Designing a nanobody against an oxygenase ferredoxin subunit

How can a binder grip a surface where greasy side chains lie among acidic ones? It must cover the nonpolar patches while replacing the hydrogen bonds that polar groups lose when water leaves. That is the problem posed by this site, mostly strands and loops, on a non-heme iron oxygenase ferredoxin subunit from Chloroflexota. All structures and binding effects here are computed, and none is measured.

Target: MSDFRTIATTEQLPPGERIVVTVDENYIAVFNVGGTIYAIEDACTHDDGPLAEGMLIEDADNPKIECDRHGATFELKTGKPTFPAVVPIKRYPVRIEGNTIQIDVQSPY

Starting nanobody: QVQLQESGGGLVQAGGSLTLSCAVSGLTFSTYNMGWFRQAPGKEREFVAAILWIGGRTYYTDSVKGRFTISRDNAKNTVFLQMNSLKPEDTAVYYCAAGKDSIYSSNGLVLIDGYWGQGTQVTVSS

Co-folded model of the target and the binder:
């Protein structure tokens, strides 16, 4: 069952910005990349470091976040890692309703 | 009843140190995010420091990084703010706050459904 919950307003996450939310015992990094919202687990699968503190690699078609500890990258669309990470990150379904940003914390993919 | 009681404020000379404490009752402390905020006369309350319950992550506003340290003792239901190298611009009422959920951004920390203490005065003389 999907269970979308409001985690922030669009004012709290303008384009080019990121936030970290705690929801139901989860750290979730939420990125606004050119108007598209991505929500991911805020923990590098290699070393558990907070991914929101890393560098965003803005590829027009394939934005990635680089972990600032050992340089693993993760595709925001797919969760696909690069070495030294081997496990994809969790992503969360995102929905915008009015001025709210919602995620389904119970349906990571 | 949830209660947050700050202590440890006072008058100190610039360059000095103070430790603030906040004793918390009426909630399951170990599952709450804790924060310190401050309000100078005529200014809005601003974020100072936070310690989150999951993994113990800490955040600080830029003006206090390297000088202030937040910590918590879950056995004592207490959060602390160690303030070193104090400056006159640190003069404010300091508030302890607790929340189950939070949003951290470039604008600081927002606590969801937060509980607040009454505040303790810190005055730093030049």
């Amino acid at each position: 069952m999907s269970d979308f919950r409001t985690i922030a307003t669009t004012e709290q996450l303008p384009p080019g910005e990121r936030i970290v939310v705690t929801v139901d015992e989860n750290y979730i990094a939420v990125f606004n990349v050119g108007g598209t919202i991505y929500a991911i687990e805020d923990a590098c699968t290699h070393d558990d470091g907070p991914l929101a503190e890393g560098m965003l690699i803005e590829d027009a078609d394939n934005p990635k976040i680089e972990c600032d500890r050992h340089g693993a990258t993760f595709e925001l669309k797919t969760g696909k890692p690069t070495f030294p990470a081997v496990v994809p990150i969790k992503r969360y379904p995102v929905r915008i309703e009015g001025n709210t940003i919602q995620i389904d914390v119970q349906s990571p993919y | 009843q949830v209660q947050l009681q700050e202590s440890g404020g006072g008058l100190v000379q610039a360059g000095g140190s103070l430790t603030l404490s906040c004793a918390v009752s009426g909630l399951t402390f170990s599952t709450y995010n804790m924060g310190w905020f401050r309000q100078a006369p005529g200014k809005e309350r601003e974020f100072v420091a936070a310690i989150l319950w999951i993994g113990g992550r800490t955040y600080y506003t830029d003006s206090v990084k390297g000088r202030f340290t937040i910590s918590r003792d879950n056995a004592k239901n207490t959060v602390f703010l160690q303030m070193n190298s104090l400056k006159p611009e640190d003069t404010a009422v300091y508030y302890c706050a607790a929340g189950k959920d939070s949003i951290y951004s470039s604008n600081g920390l927002v606590l969801i459904d937060g509980y607040w203490g009454q505040g303790t005065q810190v005055t730093v003389s030049s």

Numbering runs sequentially along each chain, not by an antibody scheme. Each variant makes one mutation in the template, the best design so far.

1. The binder's Y104, in CDR3, forms a backbone-to-backbone hydrogen bond with target V20. Is the Y104Q variant a stronger binder than the template, or a weaker one? Prediction: a much weaker one. No reliable complex emerges. Glutamine has the same backbone, so the ring may help hold the loop in shape.

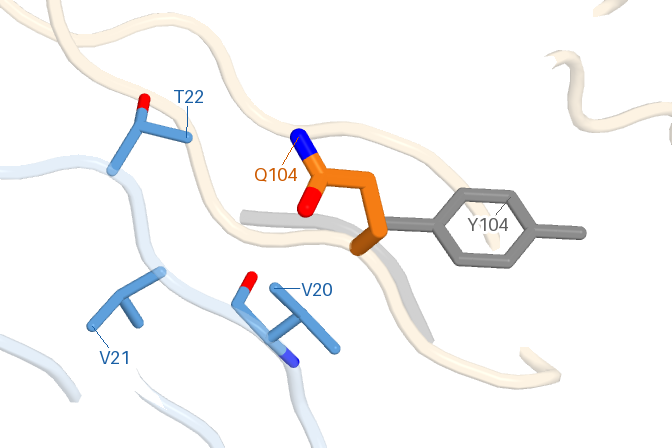
Y104Q near target V20, V21 and T22, with the old side chain gray, the new one orange and target residues blue. Each close-up shows one of several predicted models, with close polar atoms joined by dashes; a bond that most other predictions lack is treated as absent in the text.

2. S105, in CDR3, grazes target R18 and I19. How does S105R rate as a change to binding? Prediction: harmful, most likely. Its placement on the target is uncertain. A long, positive side chain may be unwelcome so near the target's own arginine.

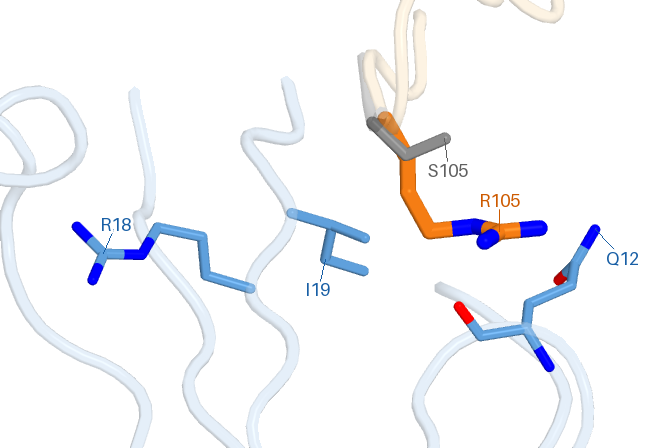
S105R near target Q12, R18 and I19.

3. N33, in CDR1, lightly touches target T22. Does N33Y reduce affinity? Prediction: yes, affinity seems to fall sharply. The variant finds no dependable binding position, perhaps because a ring crowds the space beside T22.

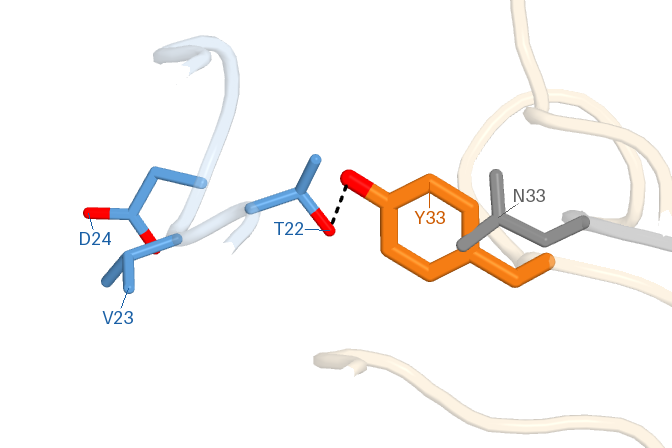
N33Y near target T22, V23 and D24.

4. I103, in CDR3, rests against target A8, I19 and V21. With I103H, is binding increased, decreased or unchanged? Prediction: decreased. No convincing arrangement appears. A flat, polar imidazole probably suits this nonpolar patch poorly.

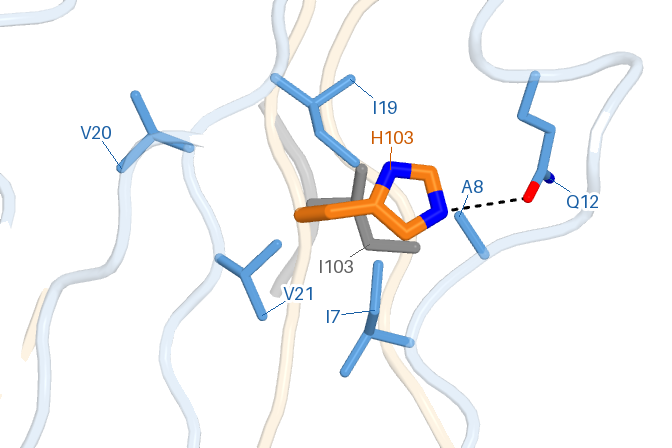
I103H near target A8, I19 and V21.

5. Y59, in CDR2, just brushes target V20. Could Y59V cost the binder some grip? Prediction: yes, the grip loosens. The docking becomes doubtful. So faint a contact hardly explains the loss, though the ring might support nearby binder loops.

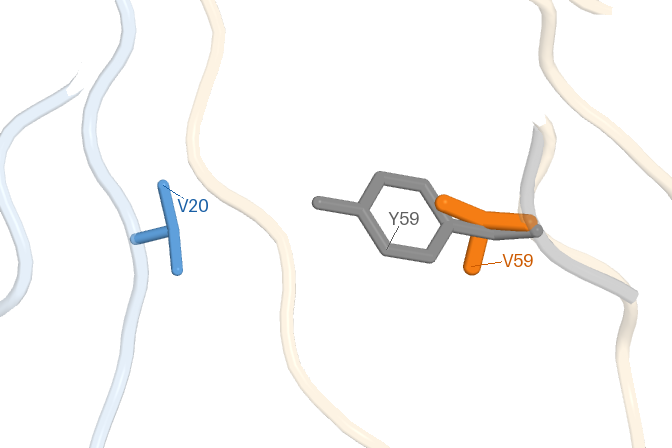
Y59V near target V20.

6. S102, in CDR3, hydrogen-bonds to target T22 through both backbone and side chain. Does S102Y make a stronger binder or a weaker one? Prediction: a weaker one. The complex cannot be modelled with confidence. Tyrosine's hydroxyl lies much farther out than serine's, and its bulk may push the paired backbones apart.

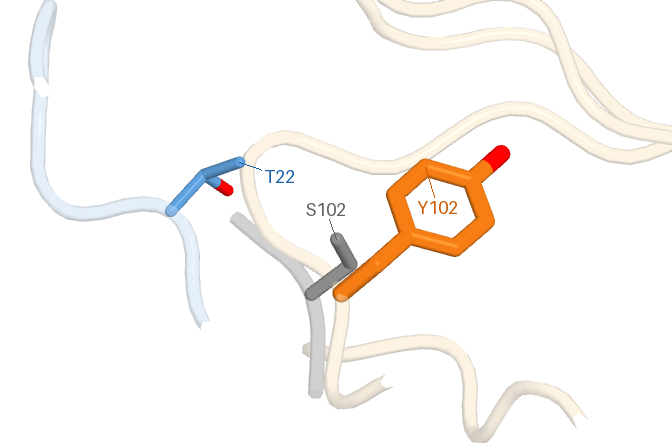
S102Y near target T22.

7. G55, in CDR2, skims target Y27. How should G55S be rated for binding? Prediction: very harmful, most likely. No trustworthy pose results. The loop may need a backbone bend that glycine alone adopts easily, or may lack room for a side chain.

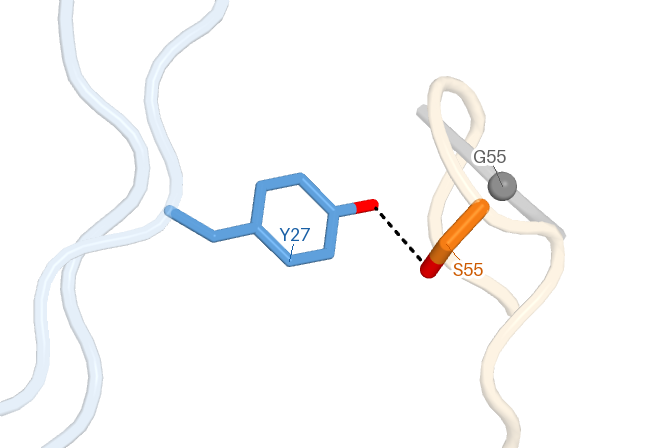
G55S near target Y27.

8. L52, in CDR2, lies against target Y27. Does L52F lower affinity? Prediction: no, affinity seems steady. Phenylalanine reaches target T22 as well as Y27. Elsewhere, binder S106 gains a hydrogen bond to target E17, while binder S102 loses one to T22. The gains and loss may cancel, and the template keeps leucine.

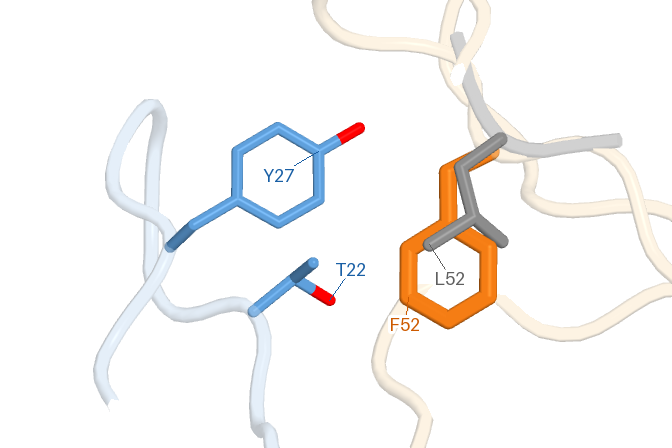
L52F near target T22 and Y27.

9. I54, in CDR2, presses against target E25 and Y27, with a backbone hydrogen bond to Y27. Does I54A leave binding increased, decreased or unchanged? Prediction: essentially unchanged. Yet alanine keeps no steady target contact, and binder D101 comes near the like-charged target D24. The contacts do not explain the tolerance, and the template stays as it is.

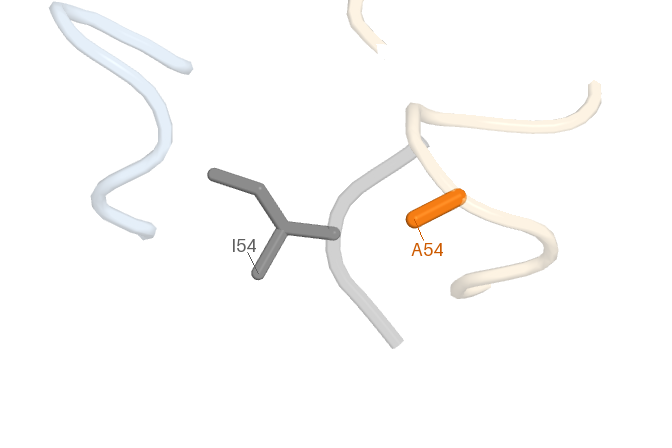
I54A, with the old binder laid onto the new pose and no target residue close enough to draw.

10. Return to binder I103 and its contacts with target A8, I19 and V21. Could I103T weaken the grip? Prediction: yes, it slackens. The binder has no well-defined placement. Threonine is branched like isoleucine but smaller and polar, so together with histidine it suggests that this patch needs a hydrocarbon partner.

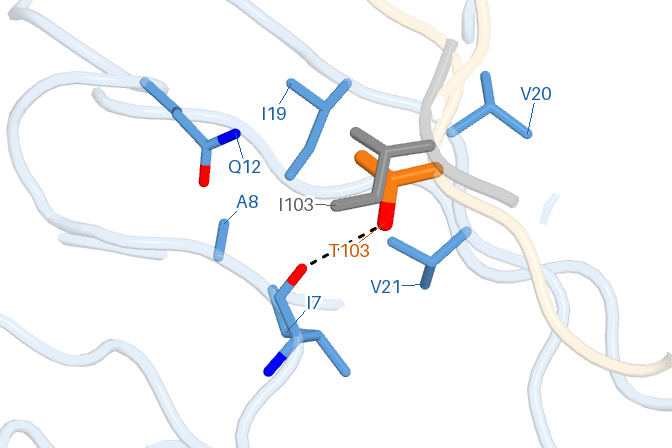
I103T near target A8, I19 and V21.

11. Binder I54 still contacts target E25 and Y27. Which describes I54V, a stronger binder or a weaker one? Prediction: a much stronger one. Valine retains both contacts and the backbone hydrogen bond, so the gain involves no new partner there. Perhaps isoleucine is a little too large, while alanine relieves the crowding but surrenders the packing. I54V enters the template.

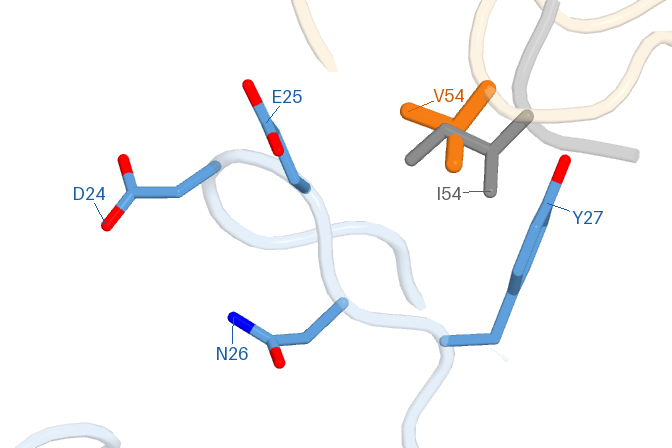
I54V near target D24, E25, N26 and Y27.

12. I112, in CDR3, has no lasting contact with the target. Is I112Y beneficial, harmful or neutral for binding? Prediction: strongly harmful, most likely. Tyrosine grazes target I7, A8 and Q12, and binder S105 settles against target I19. These added contacts do not explain the loss; isoleucine may help support CDR3 from within.

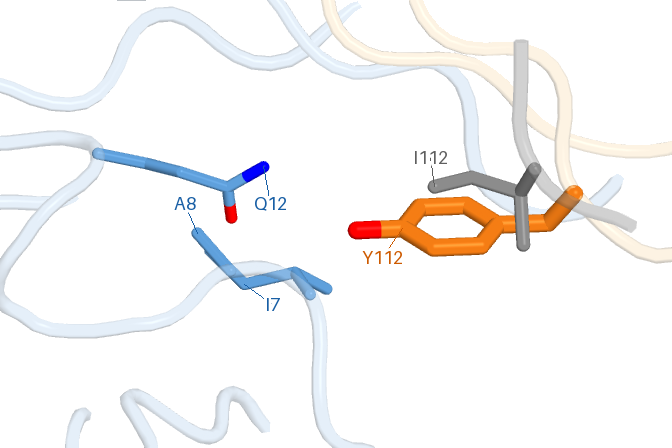
I112Y near target I7, A8 and Q12.

13. In this template, D101 of CDR3 lightly touches target T22, V23 and D24. Does D101E reduce affinity? Prediction: yes, it seems to drop steeply. Glutamate forms a salt bridge with target R5 but also lies near the negative D24. An exposed salt bridge may be worth too little to offset repulsion or the strain of a longer side chain.

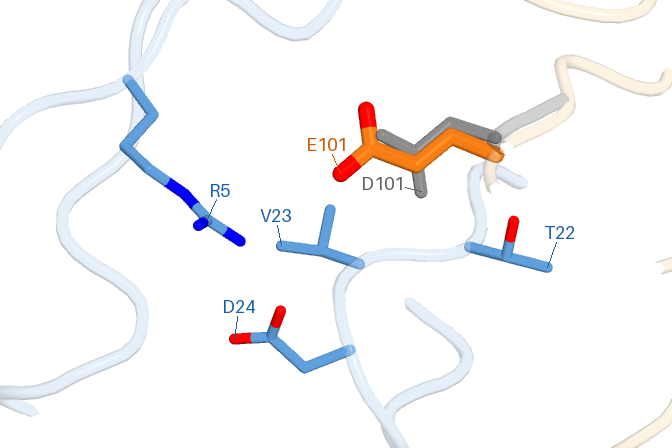
D101E near target R5, T22, V23 and D24.

14. Binder L52 still leans on target Y27. Is binding increased, decreased or unchanged by L52M? Prediction: increased. Methionine meets the same tyrosine. Its flexible, unbranched chain may follow the ring more closely than leucine or rigid phenylalanine can, though phenylalanine is tested only in the earlier template. L52M is carried forward alongside I54V.

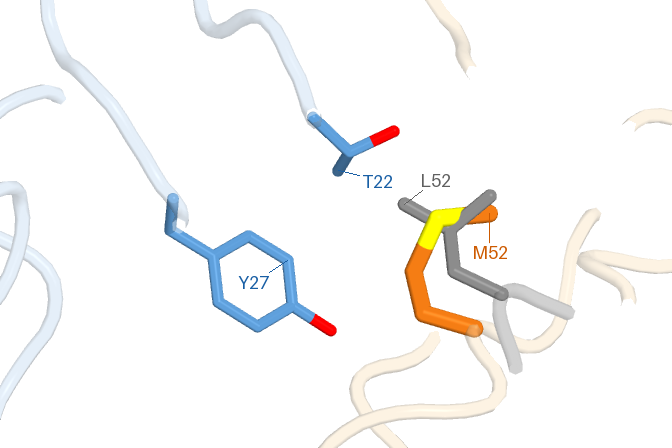
L52M near target T22 and Y27.

15. Binder Y104 still pairs its backbone with target V20. Could Y104F cost some grip? Prediction: yes, the grip loosens. The backbone bond survives, so the contacts leave the loss unexplained. Since phenylalanine fares less badly than glutamine, albeit in a different template, both the ring and its hydroxyl may contribute.

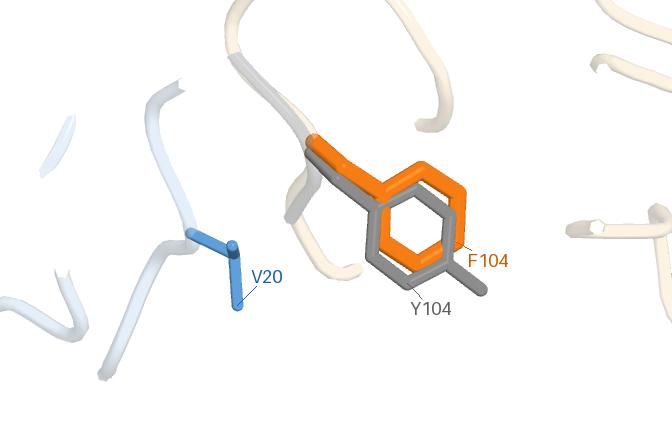
Y104F near target V20.

16. N107, in CDR3, makes no steady target contact. Is N107R a stronger binder than the template, or a weaker one? Prediction: neither; it binds about equally. Arginine hydrogen-bonds to the backbone of target Q12 and forms a salt bridge with E17. These bonds may only repay the cost of shedding water and fixing a flexible chain. The template keeps asparagine.

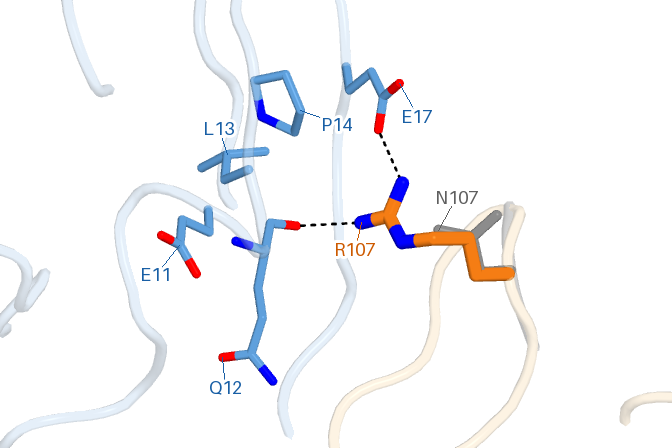
N107R near target Q12 and E17.

17. V110, also in CDR3, has no persistent target contact. How does V110I rate for binding? Prediction: neutral, most likely. Isoleucine just reaches target Q12, probably burying too little surface to matter. The template keeps valine.

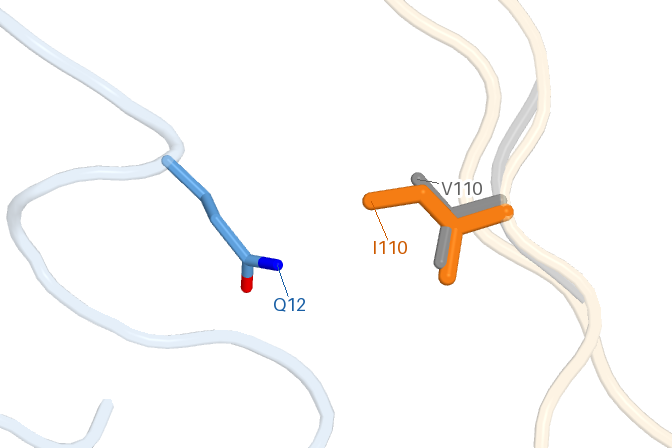
V110I near target Q12.

The best design carries I54V and L52M. It is predicted to bind far better than the start, although its modelled interface is only moderately certain.

Final nanobody: QVQLQESGGGLVQAGGSLTLSCAVSGLTFSTYNMGWFRQAPGKEREFVAAIMWVGGRTYYTDSVKGRFTISRDNAKNTVFLQMNSLKPEDTAVYYCAAGKDSIYSSNGLVLIDGYWGQGTQVTVSS

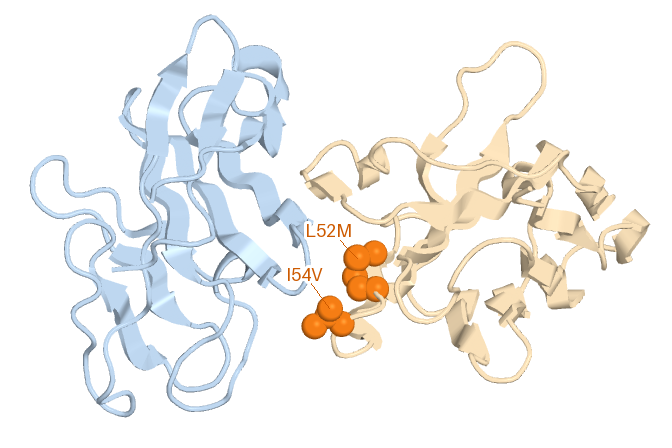
The whole final complex, with the target pale blue, the binder pale orange and the side chains that differ from the start as orange spheres.

What does this target want? The predictions favor a binder that holds two neighboring areas. Along the target strand from I19 to T22, CDR3 pairs its backbone with V20 and T22. It does best with a small hydrogen-bonding serine at 102, nonpolar isoleucine at 103 and tyrosine at 104. In the final model, binder N33 also hydrogen-bonds to T22, and binder D101 bonds to the backbone of target D24 despite their like charges.

Around target Y27, the predictions favor closely fitted nonpolar side chains in CDR2: flexible methionine at 52 and compact valine at 54, with glycine kept at 55. Binder W53 lies against target E25, and binder R57 contacts target Y27 and P50 while forming a salt bridge with D42, though no variant tests either position.

The predictions argue against polar replacements at binder position 103, added bulk at 33, 102, 105 or 112, a longer acid at 101 and trading the ring at 59 for valine. New contacts alone are a poor guide here, since both predicted gains come from refining contacts the binder already has.